Student: The target is an OmpR/PhoB-type domain-containing protein from an unclassified Arthrobacter, with this sequence: MQLAAPTGSPSLSRRAVRYEGSYGSIELRGSTLRINGAPVRLAPAPLAVFGALLEARGAVLTRAHLASILPGVADAHALDMTVSRLRKALPDPRLVATVVKRGYRIPV

The starting design is an 83-residue minibinder: NNNYYKYIKKAKKKEFKFMKKQIEKGEPIEEDDAEPLADGQAFDLVENGEIEDDEEYEILQPLFEKHFKKILKEVKKEIKKEQ

This is the structural model for those sequences.
Amino acid sequence: MQLAAPTGSPSLSRRAVRYEGSYGSIELRGSTLRINGAPVRLAPAPLAVFGALLEARGAVLTRAHLASILPGVADAHALDMTVSRLRKALPDPRLVATVVKRGYRIPV
Amino acid sequence: NNNYYKYIKKAKKKEFKFMKKQIEKGEPIEEDDAEPLADGQAFDLVENGEIEDDEEYEILQPLFEKHFKKILKEVKKEIKKEQ
């Protein structure tokens, strides 16, 4: 049994974020995502976007805000591609909505 | 309307460069990607203060999407010719 794992930070990765939305029951624990109980695999950047939207619990996040939290996303246009990839990987692309003039959200 | 032509022309040039760079990096772009990219372009105009109302957004977004689908075809054709 190895105990060299990070001892000062990782309890955050074990916290589950749960959300009951219009298009599904969503649970995210670390990098493990389930929608309506079924596992969903996301690449790191789409997962980070979805996690942020999930933490917002239906609130709209601006494109500038979303871009600022993704260390590998250099600009808002790259974010738009990441959102496209996220939607394609979800069982229902309506789980991520564009709010005209505002940004993105997970609908309630 | 003259402002709309200006925005479309500028967006097509920017999008061509973006799509070419992405494809050359091995990131596939599909026709369905045109919608979120068009949303982003129209959103940029709002954030920059160049358009202010929902009507302009609703007019421009579909025009961007239509042109971006064409741009994707042009980019793929140009990359193929360079090979």

How does it sit on the target?

Tutor: It has no reliable placement, so its contacts are unknown. All structures and binding changes here are computed, and none is confirmed by measurement.

Student: The first round changes the binder by D33Y+L37H+Y57F, the first two in helix 2 and the last in helix 3. Does it stick better?

Tutor: No, predicted binding is worse. This variant cannot be placed reliably either, so contacts offer no explanation. The starting design remains the baseline, on which each round builds until something beats it.

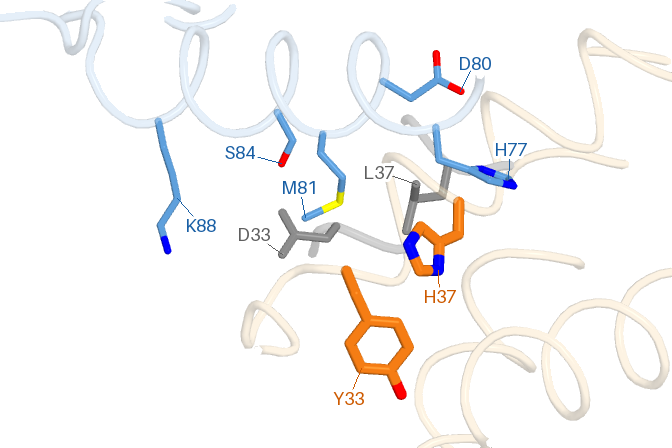
Binder L37H and D33Y are shown with target H77, M81, S84 and K88, with old side chains gray, new ones orange and target residues blue. Dashes in these pictures mark polar contacts in a single prediction; the text goes by what most predictions agree on, which may be fewer bonds.

Student: Does F43M+E47F, at two helix 2 positions without known partners, strengthen or weaken the complex?

Tutor: Neither, in the prediction, so the baseline stays. The variant does take a defined position, with flexible M43 against target R63 and T98, while F47 finds no lasting partner.

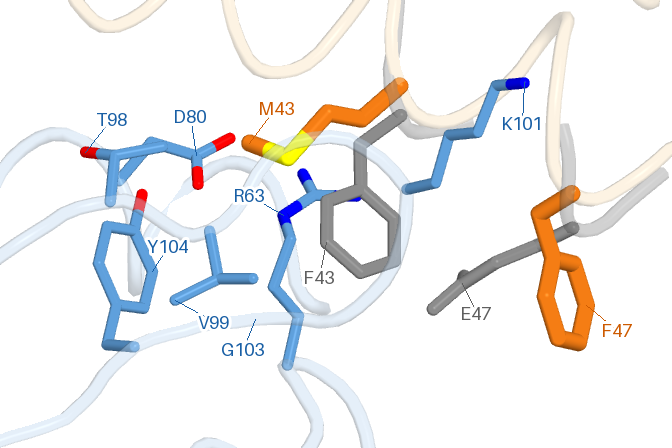
Binder F43M and E47F appear with target R63, T98, K101 and Y104.

Student: E27S+F43Q+D53W removes two loop acids and the helix 2 ring, all without assigned contacts. Is the target held more firmly?

Tutor: No, less firmly in the model, and the substitutions are dropped. With no dependable arrangement before or after, the cause is unclear.

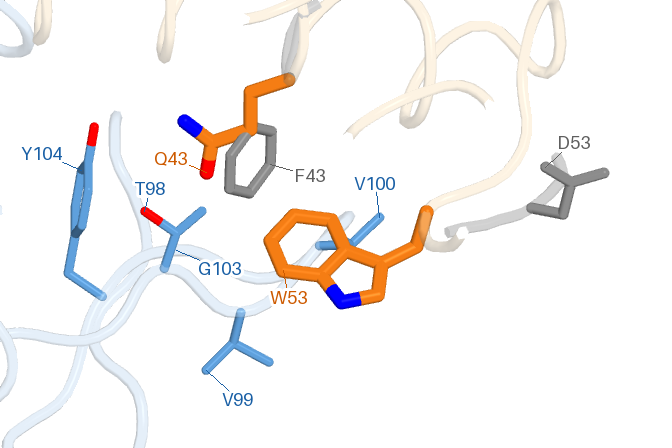
Binder F43Q and D53W appear with target T98, V100 and Y104, the old binder laid onto the new pose.

Student: P36L+L37A changes neighbors in helix 2, again with no known contacts. Is this a poorer binder?

Tutor: Yes, it is predicted to be poorer, and its placement stays uncertain. Proline often strains a helix, but replacing it with leucine while shortening L37 does not help.

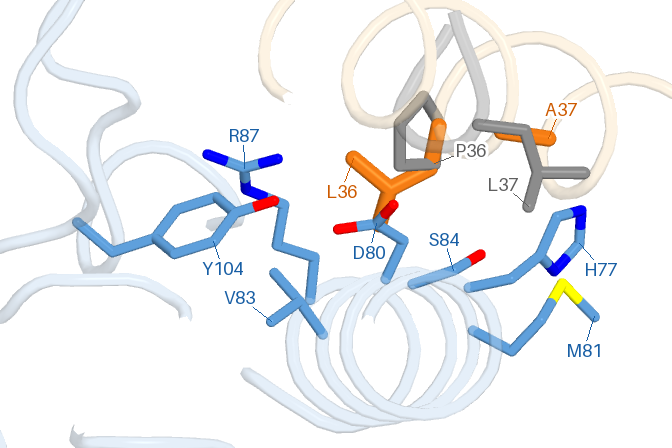
Binder P36L and L37A are shown with target D80, M81, S84 and R87.

Student: Does P36R+V46W, also in helix 2 of the unplaced starting design, tighten or loosen the complex?

Tutor: Neither; modelled binding is about the same, so the baseline stands. W46 rests on target K101. R36 lies against target D80, S84, T98 and Y104 and hydrogen-bonds to that threonine. It also brings positive charge close to target R87, which may offset those contacts.

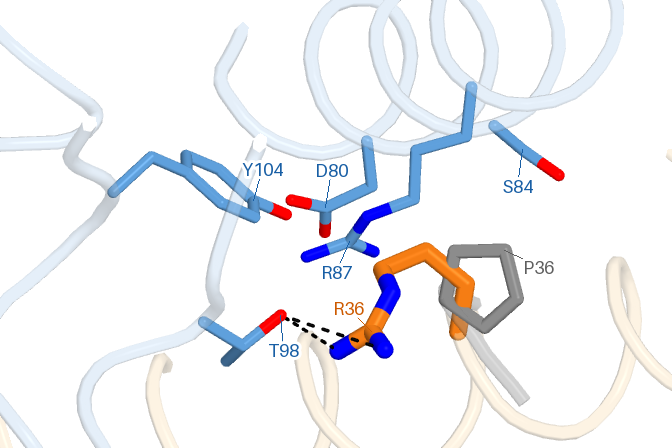
Binder P36R appears with target D80, S84, R87, T98 and Y104.

Student: E15Y+F18Y+P36D puts two tyrosines in helix 1 and an acid in helix 2, where the old residues have no known partners. Does the binder stick better?

Tutor: Yes, predicted binding improves greatly, and this becomes the baseline. Both tyrosines lie against target H77. D36 touches target V83, hydrogen-bonds to target S84 and forms a salt bridge with target R87. An acid plausibly suits that positive neighbor better than leucine or arginine does, though the tyrosines may share the credit.

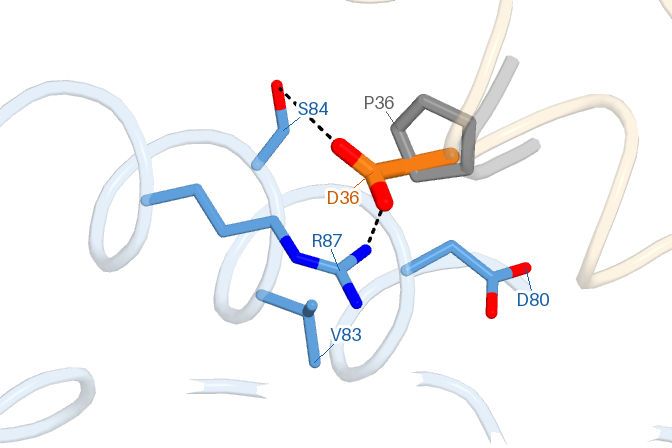
Binder P36D is shown with target D80, V83, S84 and R87.

Student: In this baseline, G40 in helix 2 grazes target R63 and D80, while D54 in helix 3 forms a salt bridge with target K101. Does G40A+D54E strengthen or weaken the complex?

Tutor: It weakens the predicted complex severely and is discarded. The binder no longer settles into a clear position. The added methyl may crowd a close approach, or the longer acid may fit the lysine poorly.

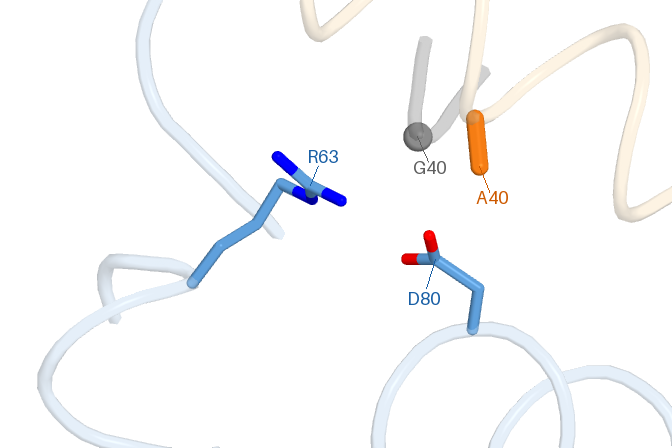
Binder G40A appears with target R63 and D80.

Student: D44 in helix 2 pairs with the charge of target R63, and loop residue D53 just reaches target K101. Does D44N+D53A leave the target more firmly bound?

Tutor: No, far less firmly by prediction, with no reliable placement. Asparagine is about the size of aspartate but cannot form its salt bridge. That is a likely cost, although D53A removes a negative charge too.

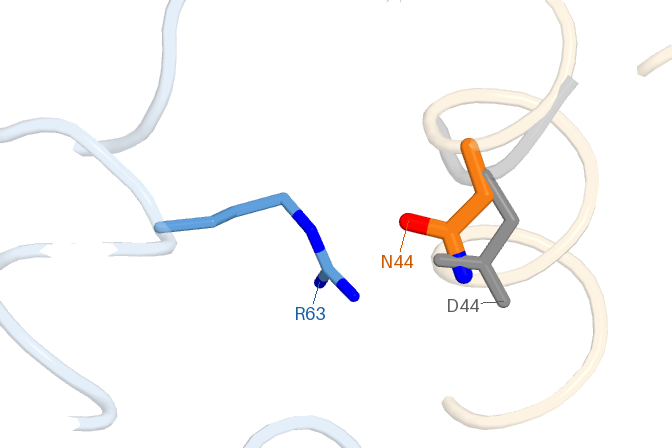
Binder D44N appears with target R63, the variant laid onto the earlier design's pose.

Student: Y18 rests on target H77, and loop residue I29 brushes target M81. Is Y18N+I29Y a poorer binder than the baseline?

Tutor: Yes, it is predicted to be much poorer. N18 still touches target H77, while Y29 hydrogen-bonds to that histidine and lies against it and target M81. L37 gains packing with target D80, and E47 with target R63, but Y15 loses its contact with the histidine. Perhaps the original tyrosine pair matters more than these additions.

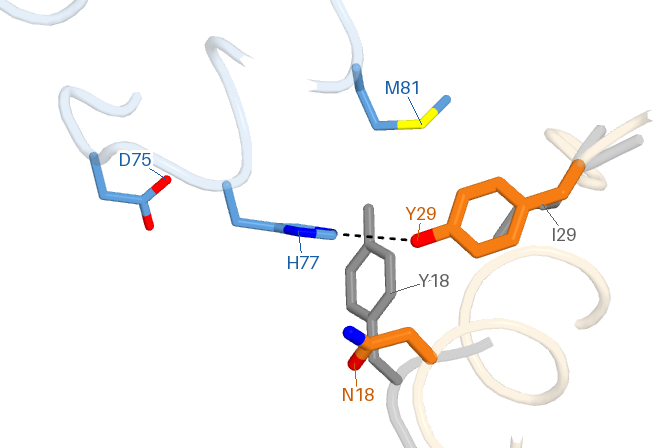
Binder Y18N and I29Y are shown with target D75, H77 and M81.

Student: Loop residue E30 lightly contacts target K88, and D32 in helix 2 forms a salt bridge with it. Does E30W+D32Q tighten or loosen the complex?

Tutor: It loosens the modelled complex greatly, leaving no trustworthy arrangement. Both acids near that lysine are gone, so lost charge attraction is a reasonable inference, though tryptophan's bulk could also interfere.

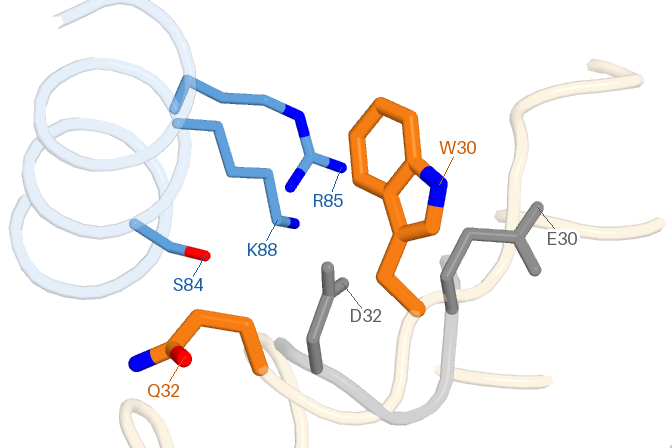
Binder D32Q and E30W appear with target S84, R85 and K88.

Student: D39 in helix 2 hydrogen-bonds to target T98, and E58 in helix 3 skims target V100. Does D39P+E58R make the binder stick better?

Tutor: No, computed binding is far worse, and the placement becomes uncertain. Proline cannot make that side-chain hydrogen bond and may distort the helix. The charge reversal at 58 could contribute as well.

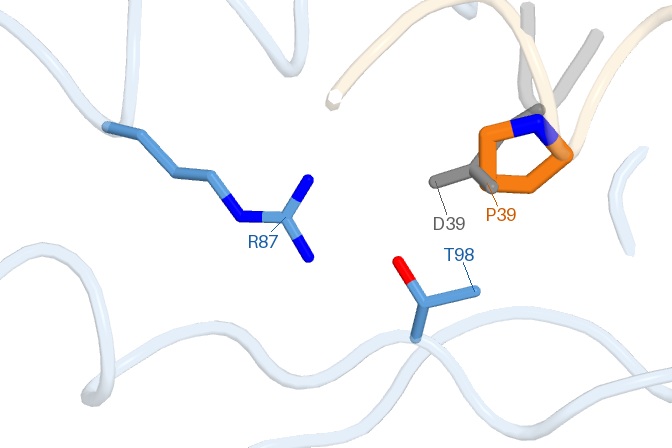
Binder D39P is shown with target R87 and T98.

Student: E47 has a salt bridge to target R63, and Y57 leans on target V100. Does E47W+Y57Q strengthen or weaken the complex?

Tutor: It weakens it sharply in the prediction, and no clear position emerges. Removing both a charge pair and a ring against a hydrophobic side chain probably explains this, but their shares cannot be separated.

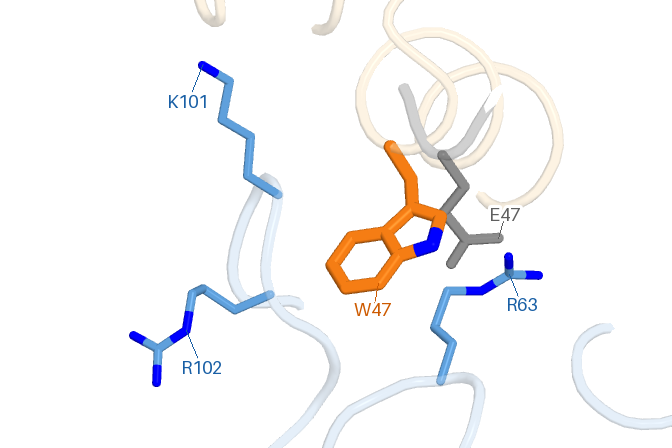
Binder E47W appears with target R63, K101 and R102.

Student: Y18F+E47Q+Y57H alters the residues touching target H77, R63 and V100, respectively. Is the target held more firmly?

Tutor: No, much less firmly in the model. F18 contacts target D75, H77 and M81, but Q47 loses the salt bridge and only grazes target K101, and H57 hardly reaches target V100. Hydrogen bonds from D39 to target T98 and from the E52 backbone to target K101 also disappear. These losses probably outweigh the phenylalanine's wider contact.

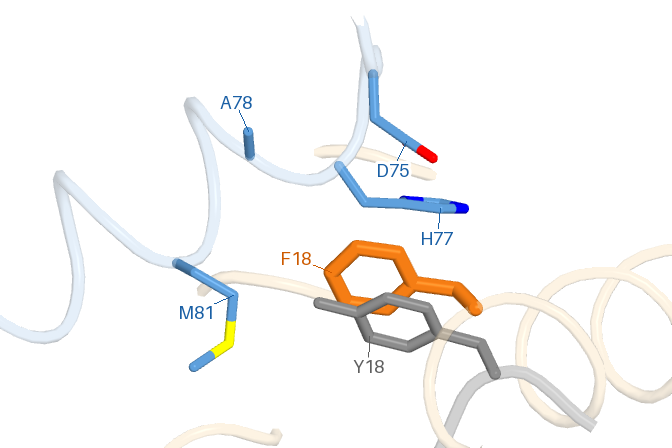
Binder Y18F is shown with target D75, H77, A78 and M81.

Student: F43 nestles among target R63, T98, K101, R102 and G103, while Y18 meets target H77 and E58 brushes target V100. Is Y18Q+F43Y+E58I a poorer binder?

Tutor: Yes, far poorer by prediction, so the baseline is still E15Y+F18Y+P36D. Q18 keeps touching target H77, and I58 has no stable partner. Y43 retains most of the packing and hydrogen-bonds to the backbone of target V99 and G103. The contacts do not readily explain so large a drop, though losing the ring at 18 or burying a hydroxyl at 43 might be costly.

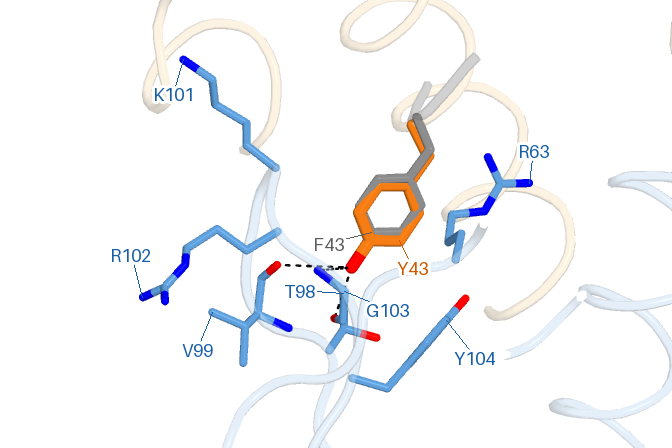
Binder F43Y appears with target R63, T98, V99, K101 and G103.

Student: V46 sits against target K101, and Y57 against target V100. Does V46A+Y57W tighten or loosen the complex?

Tutor: It tightens the modelled complex and becomes the baseline. A46 still touches target K101, W57 spans target V100 and K101, and D39 gains a salt bridge with target R87. The larger ring may cover the valine and the lysine's hydrocarbon stem better, with alanine perhaps making room, but neither substitution is tested alone.

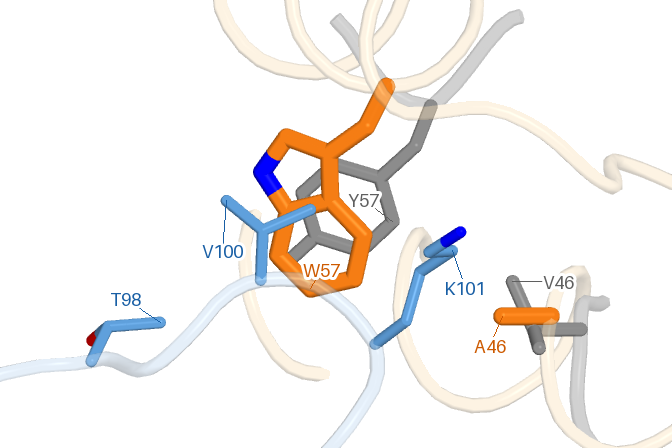
Binder Y57W and V46A are shown with target T98, V100 and K101.

Student: In helix 2, A34 has no regular target partner, while D39 engages target R87 and T98. Does A34M+D39E make the binder stick better?

Tutor: Yes, predicted binding improves, and both substitutions are kept. E39 makes the same salt bridge, hydrogen bond and packing, and M34 has no regular partner either, so contacts do not explain the gain. Glutamate's longer reach or greater preference for helices might help.

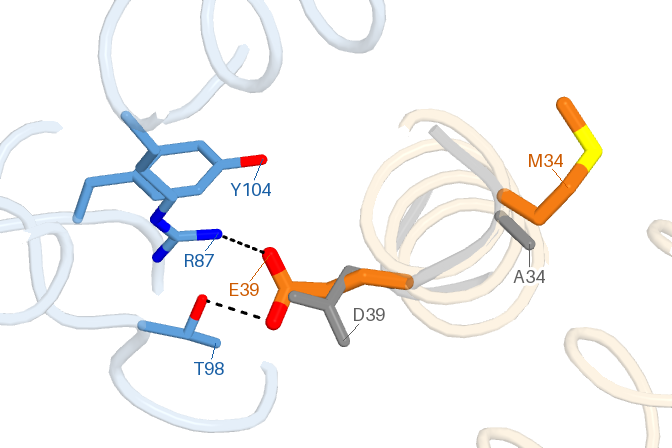
Binder D39E and A34M appear with target R87, T98 and Y104.

Student: Which design comes out best overall?

Tutor: The one carrying E15Y+F18Y+A34M+P36D+D39E+V46A+Y57W, which has a well-defined modelled interface and is predicted to bind far better than the start: NNNYYKYIKKAKKKYFKYMKKQIEKGEPIEEDDMEDLAEGQAFDLAENGEIEDDEEWEILQPLFEKHFKKILKEVKKEIKKEQ

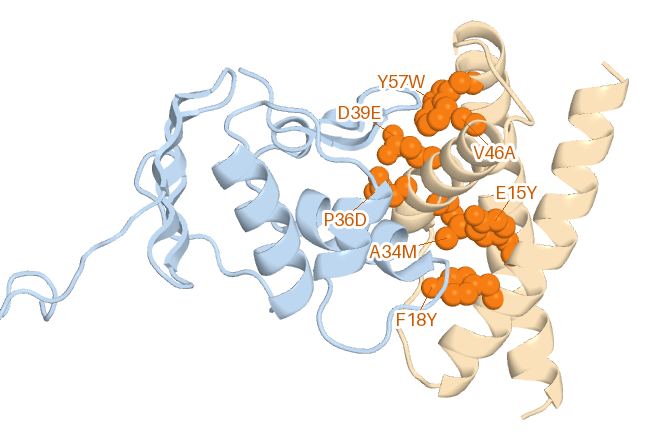
The whole final complex is shown with the target pale blue, the binder pale orange and side chains that differ from the start as orange spheres.

Student: What does this target want from a binder?

Tutor: The predictions favor an acidic helix 2 facing the target's positive side chains: D32 and D33 for target K88, D36 and E39 for target R87, and D44 and E47 for target R63. Hydrogen bonds to target S84 and T98 accompany these pairs. Outside that helix, E27 pairs with target R85, and D54 with target K101.

They also favor aromatic packing, with tyrosines at 15 and 18 on target H77, phenylalanine at 43 beside target R63 and T98, and tryptophan at 57 across target V100 and K101. L37 covers target M81, and small residues appear to suit 40 and 46.

Variants that remove salt-bridging acids, replace Y18, enlarge G40 or put proline at 39 all fare poorly, sometimes despite added hydrogen bonds. Because every round combines substitutions, these preferences are inferences, but the predictions favor keeping the charge pairs and aromatic contacts together.